Engineer: The target is a DUF7053 domain-containing protein from leotiomyceta: MATTSISTPLPANVSEQQVITALHNHDLMIKTLCPALVSYELDSGDSSTQATYNVTDKKPIGQTTYKLTLTNVEGGVDSLVDAKPPVGSLKIAGKWRVAGGNLQEDVEIDGNMVTKKMAKGNVEKTHPEQQSKLLEEAAKA

The starting antibody Fv, numbered sequentially along each chain: VH: EVQLVQSGPELKKPGASVKVSCKASGYTSTNYVMNWVRQAPGQGLEWMGWIFTYFDKITYADDFKGRFVFSLDTSVSTAYLQISSLKAEDTAVYYCERFDGYSNWGQGTLVTVSS VL: DIQVTQSPSSLSASVGDRVTITCITSTDISKYLNWYQQKPGKVPKLLISGANTLQPGVPSRFSGSGSGTDFTLTISSLQPEDVATYYCLQDYDLPLTFGQGTKVEIK

In silico complex, binder last:
């Protein structure tokens, strides 16, 4: 199990409730978490509470489709990516919470060592910008 | 069914370069790894590295950093191995292997380096 | 680098014999070990992935077992067409590493 955390202070013009509303908006979350998004479709569940989506992303070499489950909770959202890499296995669980003037993302990554290392590096590299984009969208509410 | 066809055998002198091609035909999975594997005459298999398309990552084993370059041209479904500054010890069969849950091997390319 | 030690380096057995080949890794690799067969003059072929998952089209006399550091490929009843060199490969961590191979011959 590999872990990492990303925290971004809320801008002065954004309330905690605006951020929680954004986190509960699954369309916004998918578009934020998947910047190379081609398409997504609801697989099961209810987008107002807990839903699983089939998400298709553009990669530099082709496309990939995986399952993303978003579960709304008090103060945030839980995410689960169940990816199907060609070698190994990969599951990425995120807990997104708004507290103490910060957007906090706690990430747990399960897979073989290759996929855990590559996924952890990718999360740490890309998610700070994703959090900033989410906060920017939350301010528009 | 995926098939990998590699370029033909090469006879080179020390110091030259070679570019081995590995053309995929059949199906359009874009979520795979392309391995390169070396087998010197009478020897076992040696992992040289891979292109891991899911992470957009090229990795080389330590002995293959520097003179060995992998590339992929998706417009023609072809992977390449380029070896520069060839040495006699580079004499081997070079295989490409595509893995996407199923394993498909090219037929191998013999590269002979002889003065 | 994860060392993969394969034994024996060669063996000779009669048709119908049970054959076992072992791979021992220098660190715990869970189940991330694959077995390949290379017949004389042919390209390698994947037999087993993930320690124990038989690939399509591979005869049921082949099986794999083990996890952690100790892994075994078994041929329950050796056939003439099984004459080959067998390799294990770990894909738990980079760099991927092959065992040195086991040459299997018929007496």
């Amino acid at each position: 199990m590999a872990t990492t955390s990303i925290s971004t202070p809320l801008p002065a013009n954004v309330s905690e409730q605006q951020v929680i509303t954004a986190l509960h908006n699954h369309d916004l979350m998918i578009k934020t978490l998947c910047p190379a998004l081609v398409s997504y479709e609801l697989d099961s569940g209810d987008s107002s509470t807990q839903a699983t989506y089939n998400v298709t992303d553009k990669k530099p070499i082709g496309q990939t489709t995986y399952k993303l489950t978003l579960t709304n909770v008090e103060g945030g959202v839980d995410s689960l990516v169940d990816a199907k890499p060609p070698v190994g296995s990969l599951k990425i669980a995120g807990k997104w919470r708004v507290a103490g003037g910060n957007l906090q993302e706690d990430v747990e990554i399960d897979g073989n060592m290759v996929t855990k290392k590559m996924a952890k590096g990718n999360v740490e590299k890309t998610h700070p910008e994703q959090q900033s984009k989410l906060l920017e969208e939350a301010a528009k509410a | 069914e995926v098939q990998l066809v590699q370029s033909g055998p090469e006879l080179k002198k020390p110091g030259a370069s070679v570019k081995v091609s590995c053309k995929a035909s059949g199906y359009t999975s874009t979520n795979y790894v392309m391995n390169w594997v070396r087998q010197a005459p009478g020897q076992g298999l040696e992992w040289m590295g891979w292109i891991f398309t899911y992470f957009d990552k090229i990795t080389y084993a330590d002995d293959f950093k520097g003179r060995f370059v992998f590339s992929l041209d998706t417009s023609v479904s072809t992977a390449y191995l380029q070896i520069s500054s060839l040495k006699a010890e580079d004499t081997a069969v070079y295989y490409c292997e595509r893995f996407d849950g199923y394993s498909n091997w090219g037929q191998g390319t013999l590269v002979t380096v002889s003065s | 680098d994860i060392q993969v030690t394969q034994s024996p380096s060669s063996l000779s057995a009669s048709v119908g014999d049970r054959v076992t080949i072992t791979c021992i890794t220098s660190t715990d690799i869970s189940k991330y070990l694959n077995w390949y067969q290379q017949k004389p003059g042919k390209v390698p072929k994947l037999l087993i992935s993930g320690a124990n998952t038989l690939q399509p089209g591979v005869p049921s006399r082949f099986s794999g077992s083990g996890s952690g550091t100790d892994f075994t490929l078994t041929i329950s009843s050796l056939q003439p067409e099984d004459v080959a060199t067998y390799y294990c490969l770990q894909d738990y961590d980079l760099p991927l590493t092959f065992g040195q191979g086991t040459k299997v011959e018929i007496k």

Analyst: All structures and outcomes here are model predictions, untested by experiment.

Engineer: What does N to Y at position 31 of VH, in CDR-H1, do?

Analyst: It underperforms the starting design in silico. VH N31 rests against target P86, and with tyrosine the complex cannot be modelled reliably. The ring may be too large there.

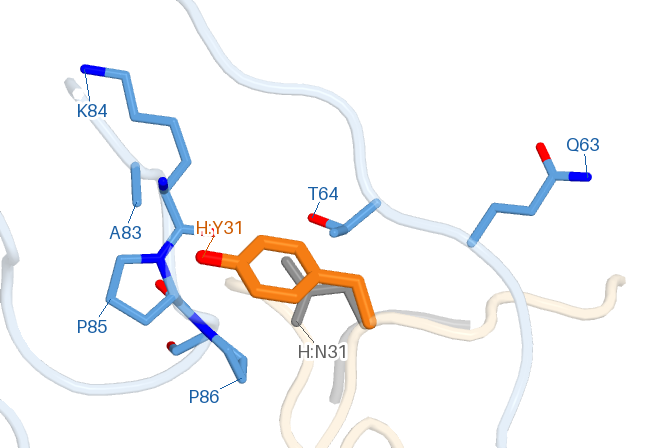
VH N to Y at position 31, old side chain gray and new orange, with target residues including T64 and P86 in blue. These views use one predicted model apiece and draw its polar contacts as dashes; a bond that most other predictions lack is treated as absent in the text.

Engineer: And T to Y at position 30 of VH, with D to Y at position 93 of VL?

Analyst: Computed binding goes down. VH T30 touches target G62 and hydrogen-bonds to the Q63 backbone, while VL D93 touches target M113 and forms a salt bridge with K117. The variant's placement is uncertain, and this step alone cannot separate the swaps.

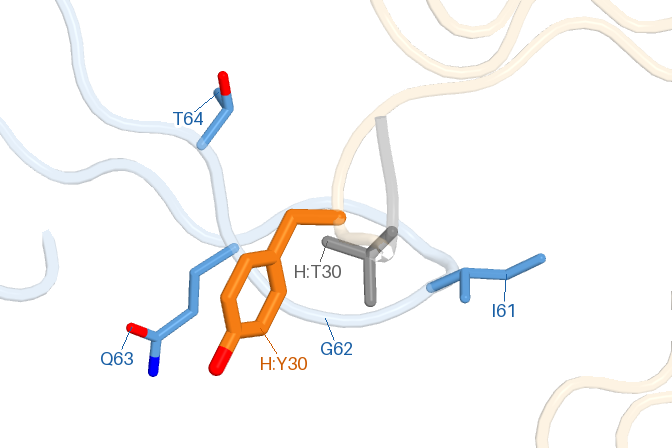
VH T to Y at position 30, near target G62 and Q63.

Engineer: What about Y to L at position 32 of VL, in CDR-L1?

Analyst: That is predicted to weaken binding. VL Y32 lies against target G88 and N112 and hydrogen-bonds to S89. Leucine, lacking both ring and hydroxyl, yields no dependable binding geometry.

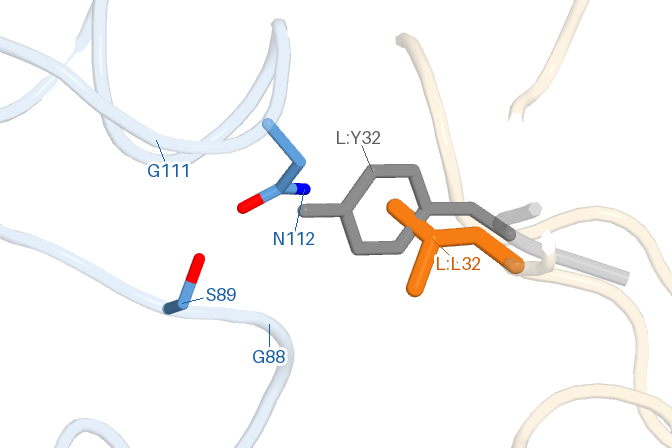
VL Y to L at position 32, near target G88, S89 and N112.

Engineer: How does D to R at position 56 of VH, in CDR-H2, fare?

Analyst: It comes out level in the prediction, so the incumbent stays. VH D56 touches target P60. With arginine the Fv sits differently, and the new side chain finds no lasting partner.

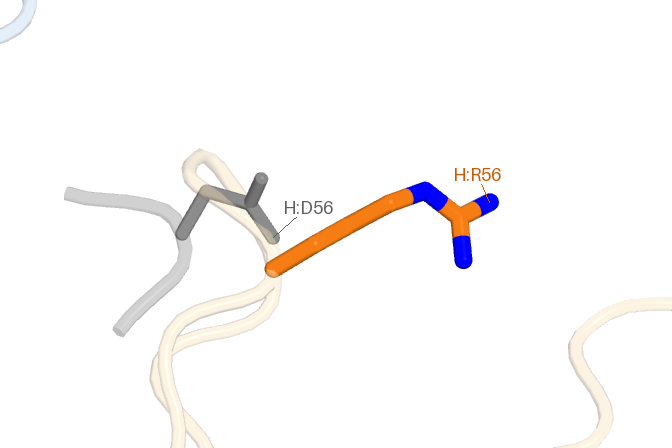
VH D to R at position 56, with no target residue close enough to draw.

Engineer: And D to Y at position 93 of VL by itself?

Analyst: It is predicted to be harmless but no gain, so it is not kept. Tyrosine retains target M113 and gives up the K117 salt bridge, which therefore looks dispensable. That points to the tyrosine at VH position 30 as the likelier problem in the earlier pair.

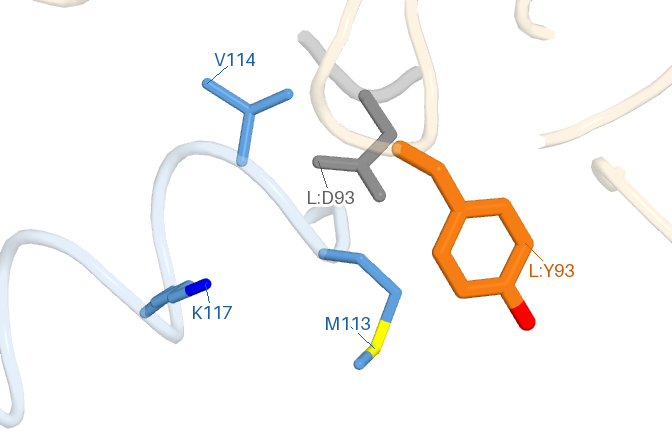
VL D to Y at position 93, near target M113 and K117.

Engineer: What about F to R at position 99 of VH, in CDR-H3, with Y to W at position 92 of VL, in CDR-L3?

Analyst: The pair outperforms the incumbent in silico and replaces it. VH R99 keeps phenylalanine's contact with target V87 but loses P86. VL W92, like tyrosine, lies against target N112 and M113 and makes backbone hydrogen bonds with M113 and V114. Its larger ring may cover that patch better, but the contacts don't explain the gain, and neither swap can be credited alone.

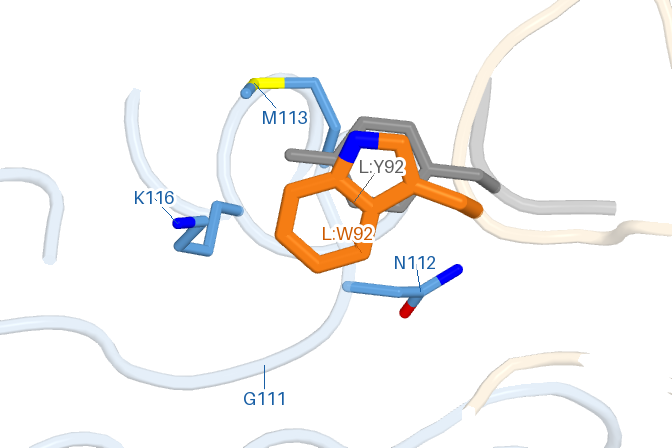
VL Y to W at position 92, near target N112 and M113.

Engineer: Then N to H at position 31 of VH, with L to I at position 94 of VL?

Analyst: Computed binding is about unchanged, and neither is kept. In the incumbent, VH N31 touches target P86 and hydrogen-bonds to the K84 backbone. Histidine trades that bond for contact with target T64. VL I94 only grazes target V114, which leucine sits against. Gains and losses may cancel.

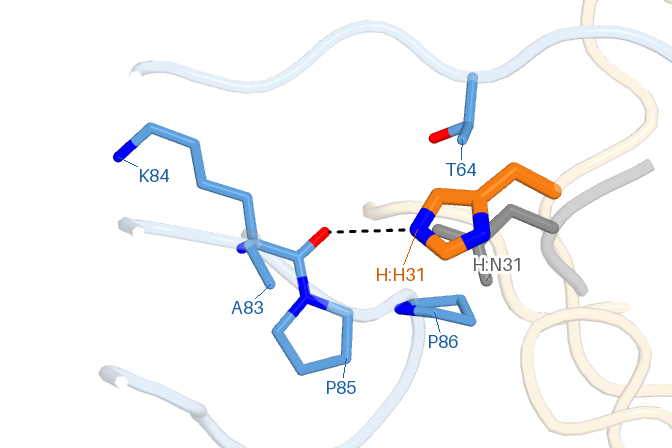
VH N to H at position 31, near target T64, K84 and P86.

Engineer: What does Y to R at position 32 of VL do?

Analyst: It comes out behind in the prediction. Tyrosine's contacts with target G88, S89 and N112 give way to an unresolved arrangement. Arginine can donate hydrogen bonds, but apparently that is not enough.

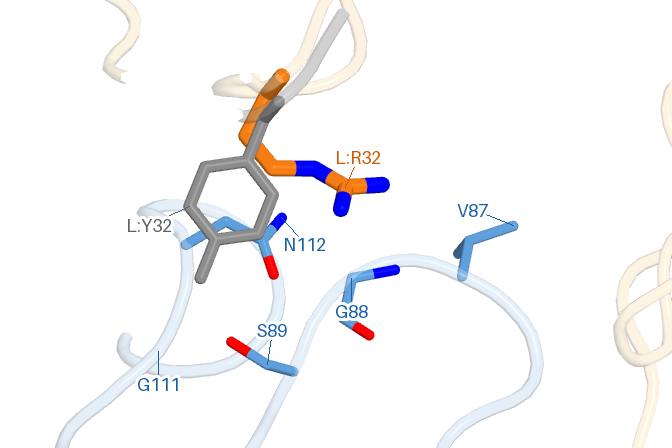
VL Y to R at position 32, near target G88, S89 and N112.

Engineer: And Y to D at position 32 of VL?

Analyst: That is predicted to be harmful. Aspartate hydrogen-bonds to target N112 but loses tyrosine's packing and its bond to S89. With aliphatic, positive and negative replacements all behind, the site seems to favor a flat ring with a polar tip.

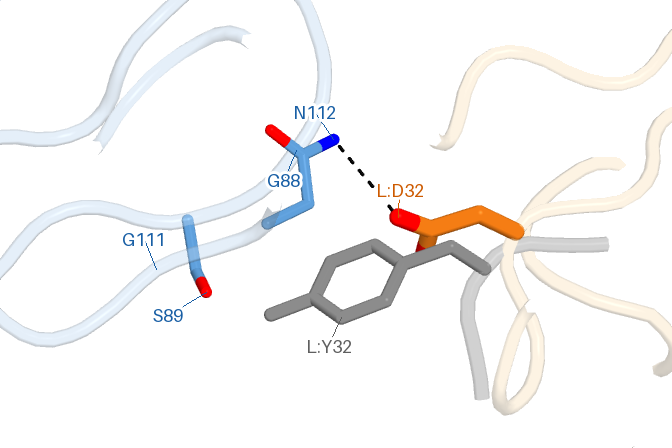
VL Y to D at position 32, near target G88, S89 and N112.

Engineer: How about V to A at position 33 of VH, in CDR-H1?

Analyst: Computed binding rises sharply, making this the incumbent. Valine touches target P86 and V87; alanine touches only P86, and the Fv shifts. VH W50 now reaches target P86, VH N35 hydrogen-bonds to that proline's backbone, and VH T30 bonds to target T65, although VL Y32 lets go of target G88 and S89. The smaller side chain probably lets the proline loop settle deeper.

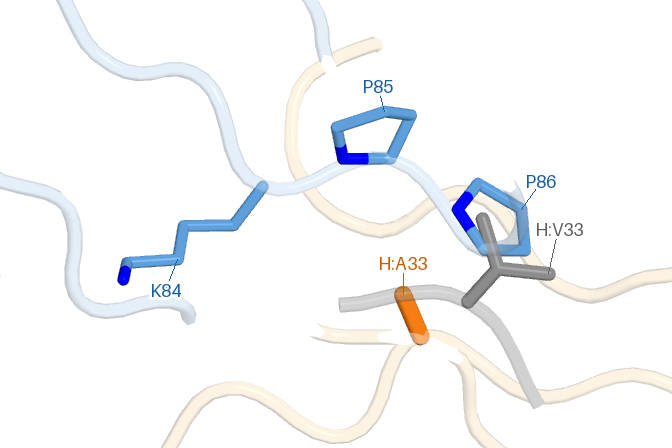
VH V to A at position 33, near target K84, P85 and P86.

Engineer: What about F to L at position 52 of VH, in CDR-H2?

Analyst: It falls far behind in the prediction. VH F52 spans target P85 and P86 in the loop and T115 and M118 in the helix. Leucine keeps only P86 and M118. Despite some new contacts elsewhere, hydrogen bonds from VH N35 to target P86 and VH T53 to target T64 disappear. The ring seems to brace both surfaces.

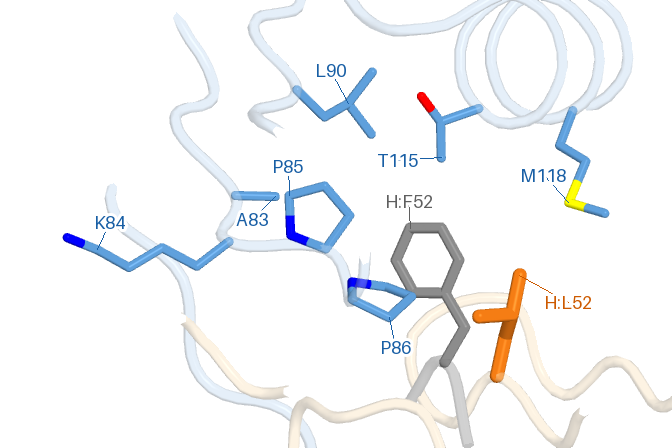
VH F to L at position 52, near target P85, P86, T115 and M118.

Engineer: And Y to F at position 54 of VH, with L to F at position 94 of VL?

Analyst: Together they underperform in silico. VH F54 keeps tyrosine's backbone hydrogen bond to target K59 and its largely hydrophobic neighbors Y66, V81, A83 and I92. VL F94 still meets target V114. Nearby contacts rearrange, and VH N35 loses its bond to target P86, but the swapped residues' own contacts don't explain the decline or single out either swap.

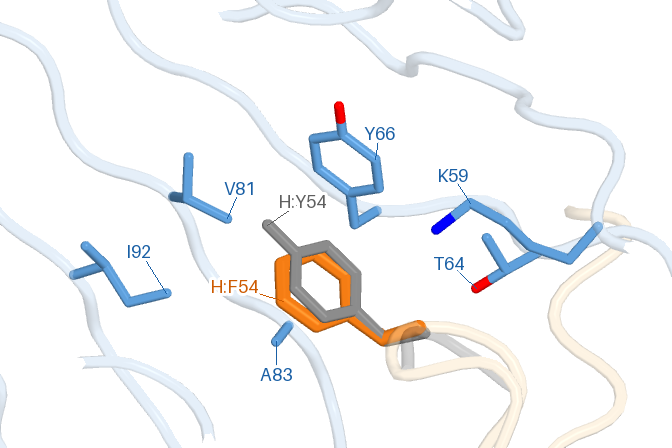
VH Y to F at position 54, near target Y66, V81, A83 and I92.

Engineer: What does F to I at position 52 of VH do?

Analyst: It is predicted to weaken binding. Isoleucine holds target P86 but loses P85, T115 and M118. Hydrophobicity alone seems insufficient without the ring's reach, though the contacts don't explain why leucine costs more.

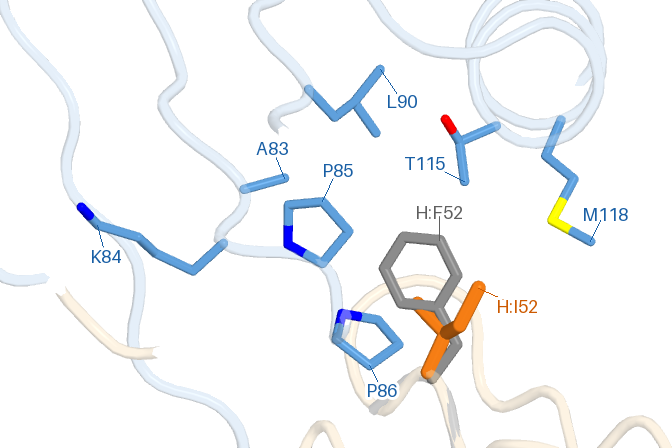
VH F to I at position 52, near target P85, P86, T115 and M118.

Engineer: And D to Y at position 91 of VL, in CDR-L3?

Analyst: It comes out ahead in the prediction and is kept. Tyrosine preserves aspartate's contact with target V87 and its backbone hydrogen bond to N112, and adds G88. A ring plausibly suits this nonpolar loop better than a charge. VH R99 and VL L96 lose target V87, while VH T74 gains a hydrogen bond to the target's Q63 backbone.

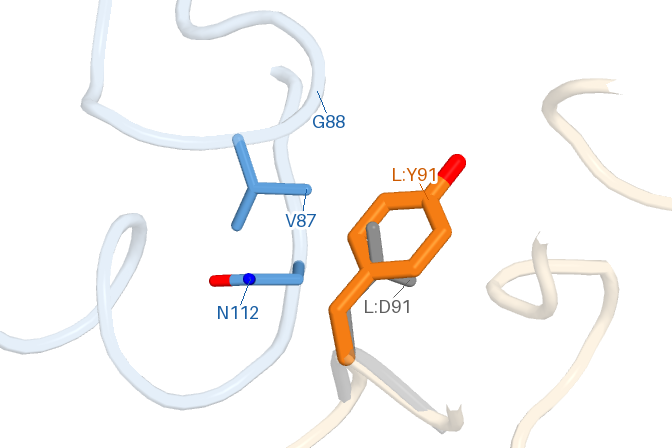
VL D to Y at position 91, near target V87, G88 and N112.

Engineer: Which design is best overall?

Analyst: This one, with VH A33 and R99 and VL Y91 and W92. It far outperforms the start in silico, with a confidently modelled interface: VH: EVQLVQSGPELKKPGASVKVSCKASGYTSTNYAMNWVRQAPGQGLEWMGWIFTYFDKITYADDFKGRFVFSLDTSVSTAYLQISSLKAEDTAVYYCERRDGYSNWGQGTLVTVSS VL: DIQVTQSPSSLSASVGDRVTITCITSTDISKYLNWYQQKPGKVPKLLISGANTLQPGVPSRFSGSGSGTDFTLTISSLQPEDVATYYCLQYWDLPLTFGQGTKVEIK

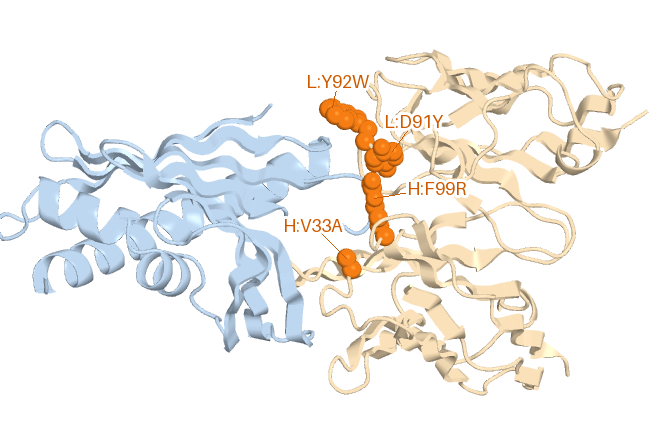
The final complex, target pale blue and binder pale orange, with side chains that differ from the start as orange spheres.

Engineer: So what does this target want from a binder?

Analyst: The predictions favor room for target P86, with small VH A33 beside it and aromatics around the loop: VH W50, VH F52 reaching across to the helix, and VL Y91 over target V87 and G88. VH Y54 sits against the target's Y66, V81, A83 and I92 patch, and VH F55 against target L90, M118 and A119. VL Y32 and W92 flank target N112, while polar VH T30, N31, N35 and T53 supply hydrogen bonds. VH R99 ends without a target contact, so its value is unclear.

The predictions argue against tyrosine at VH position 31 and probably 30, leucine or isoleucine at VH position 52, and leucine or charged residues at VL position 32.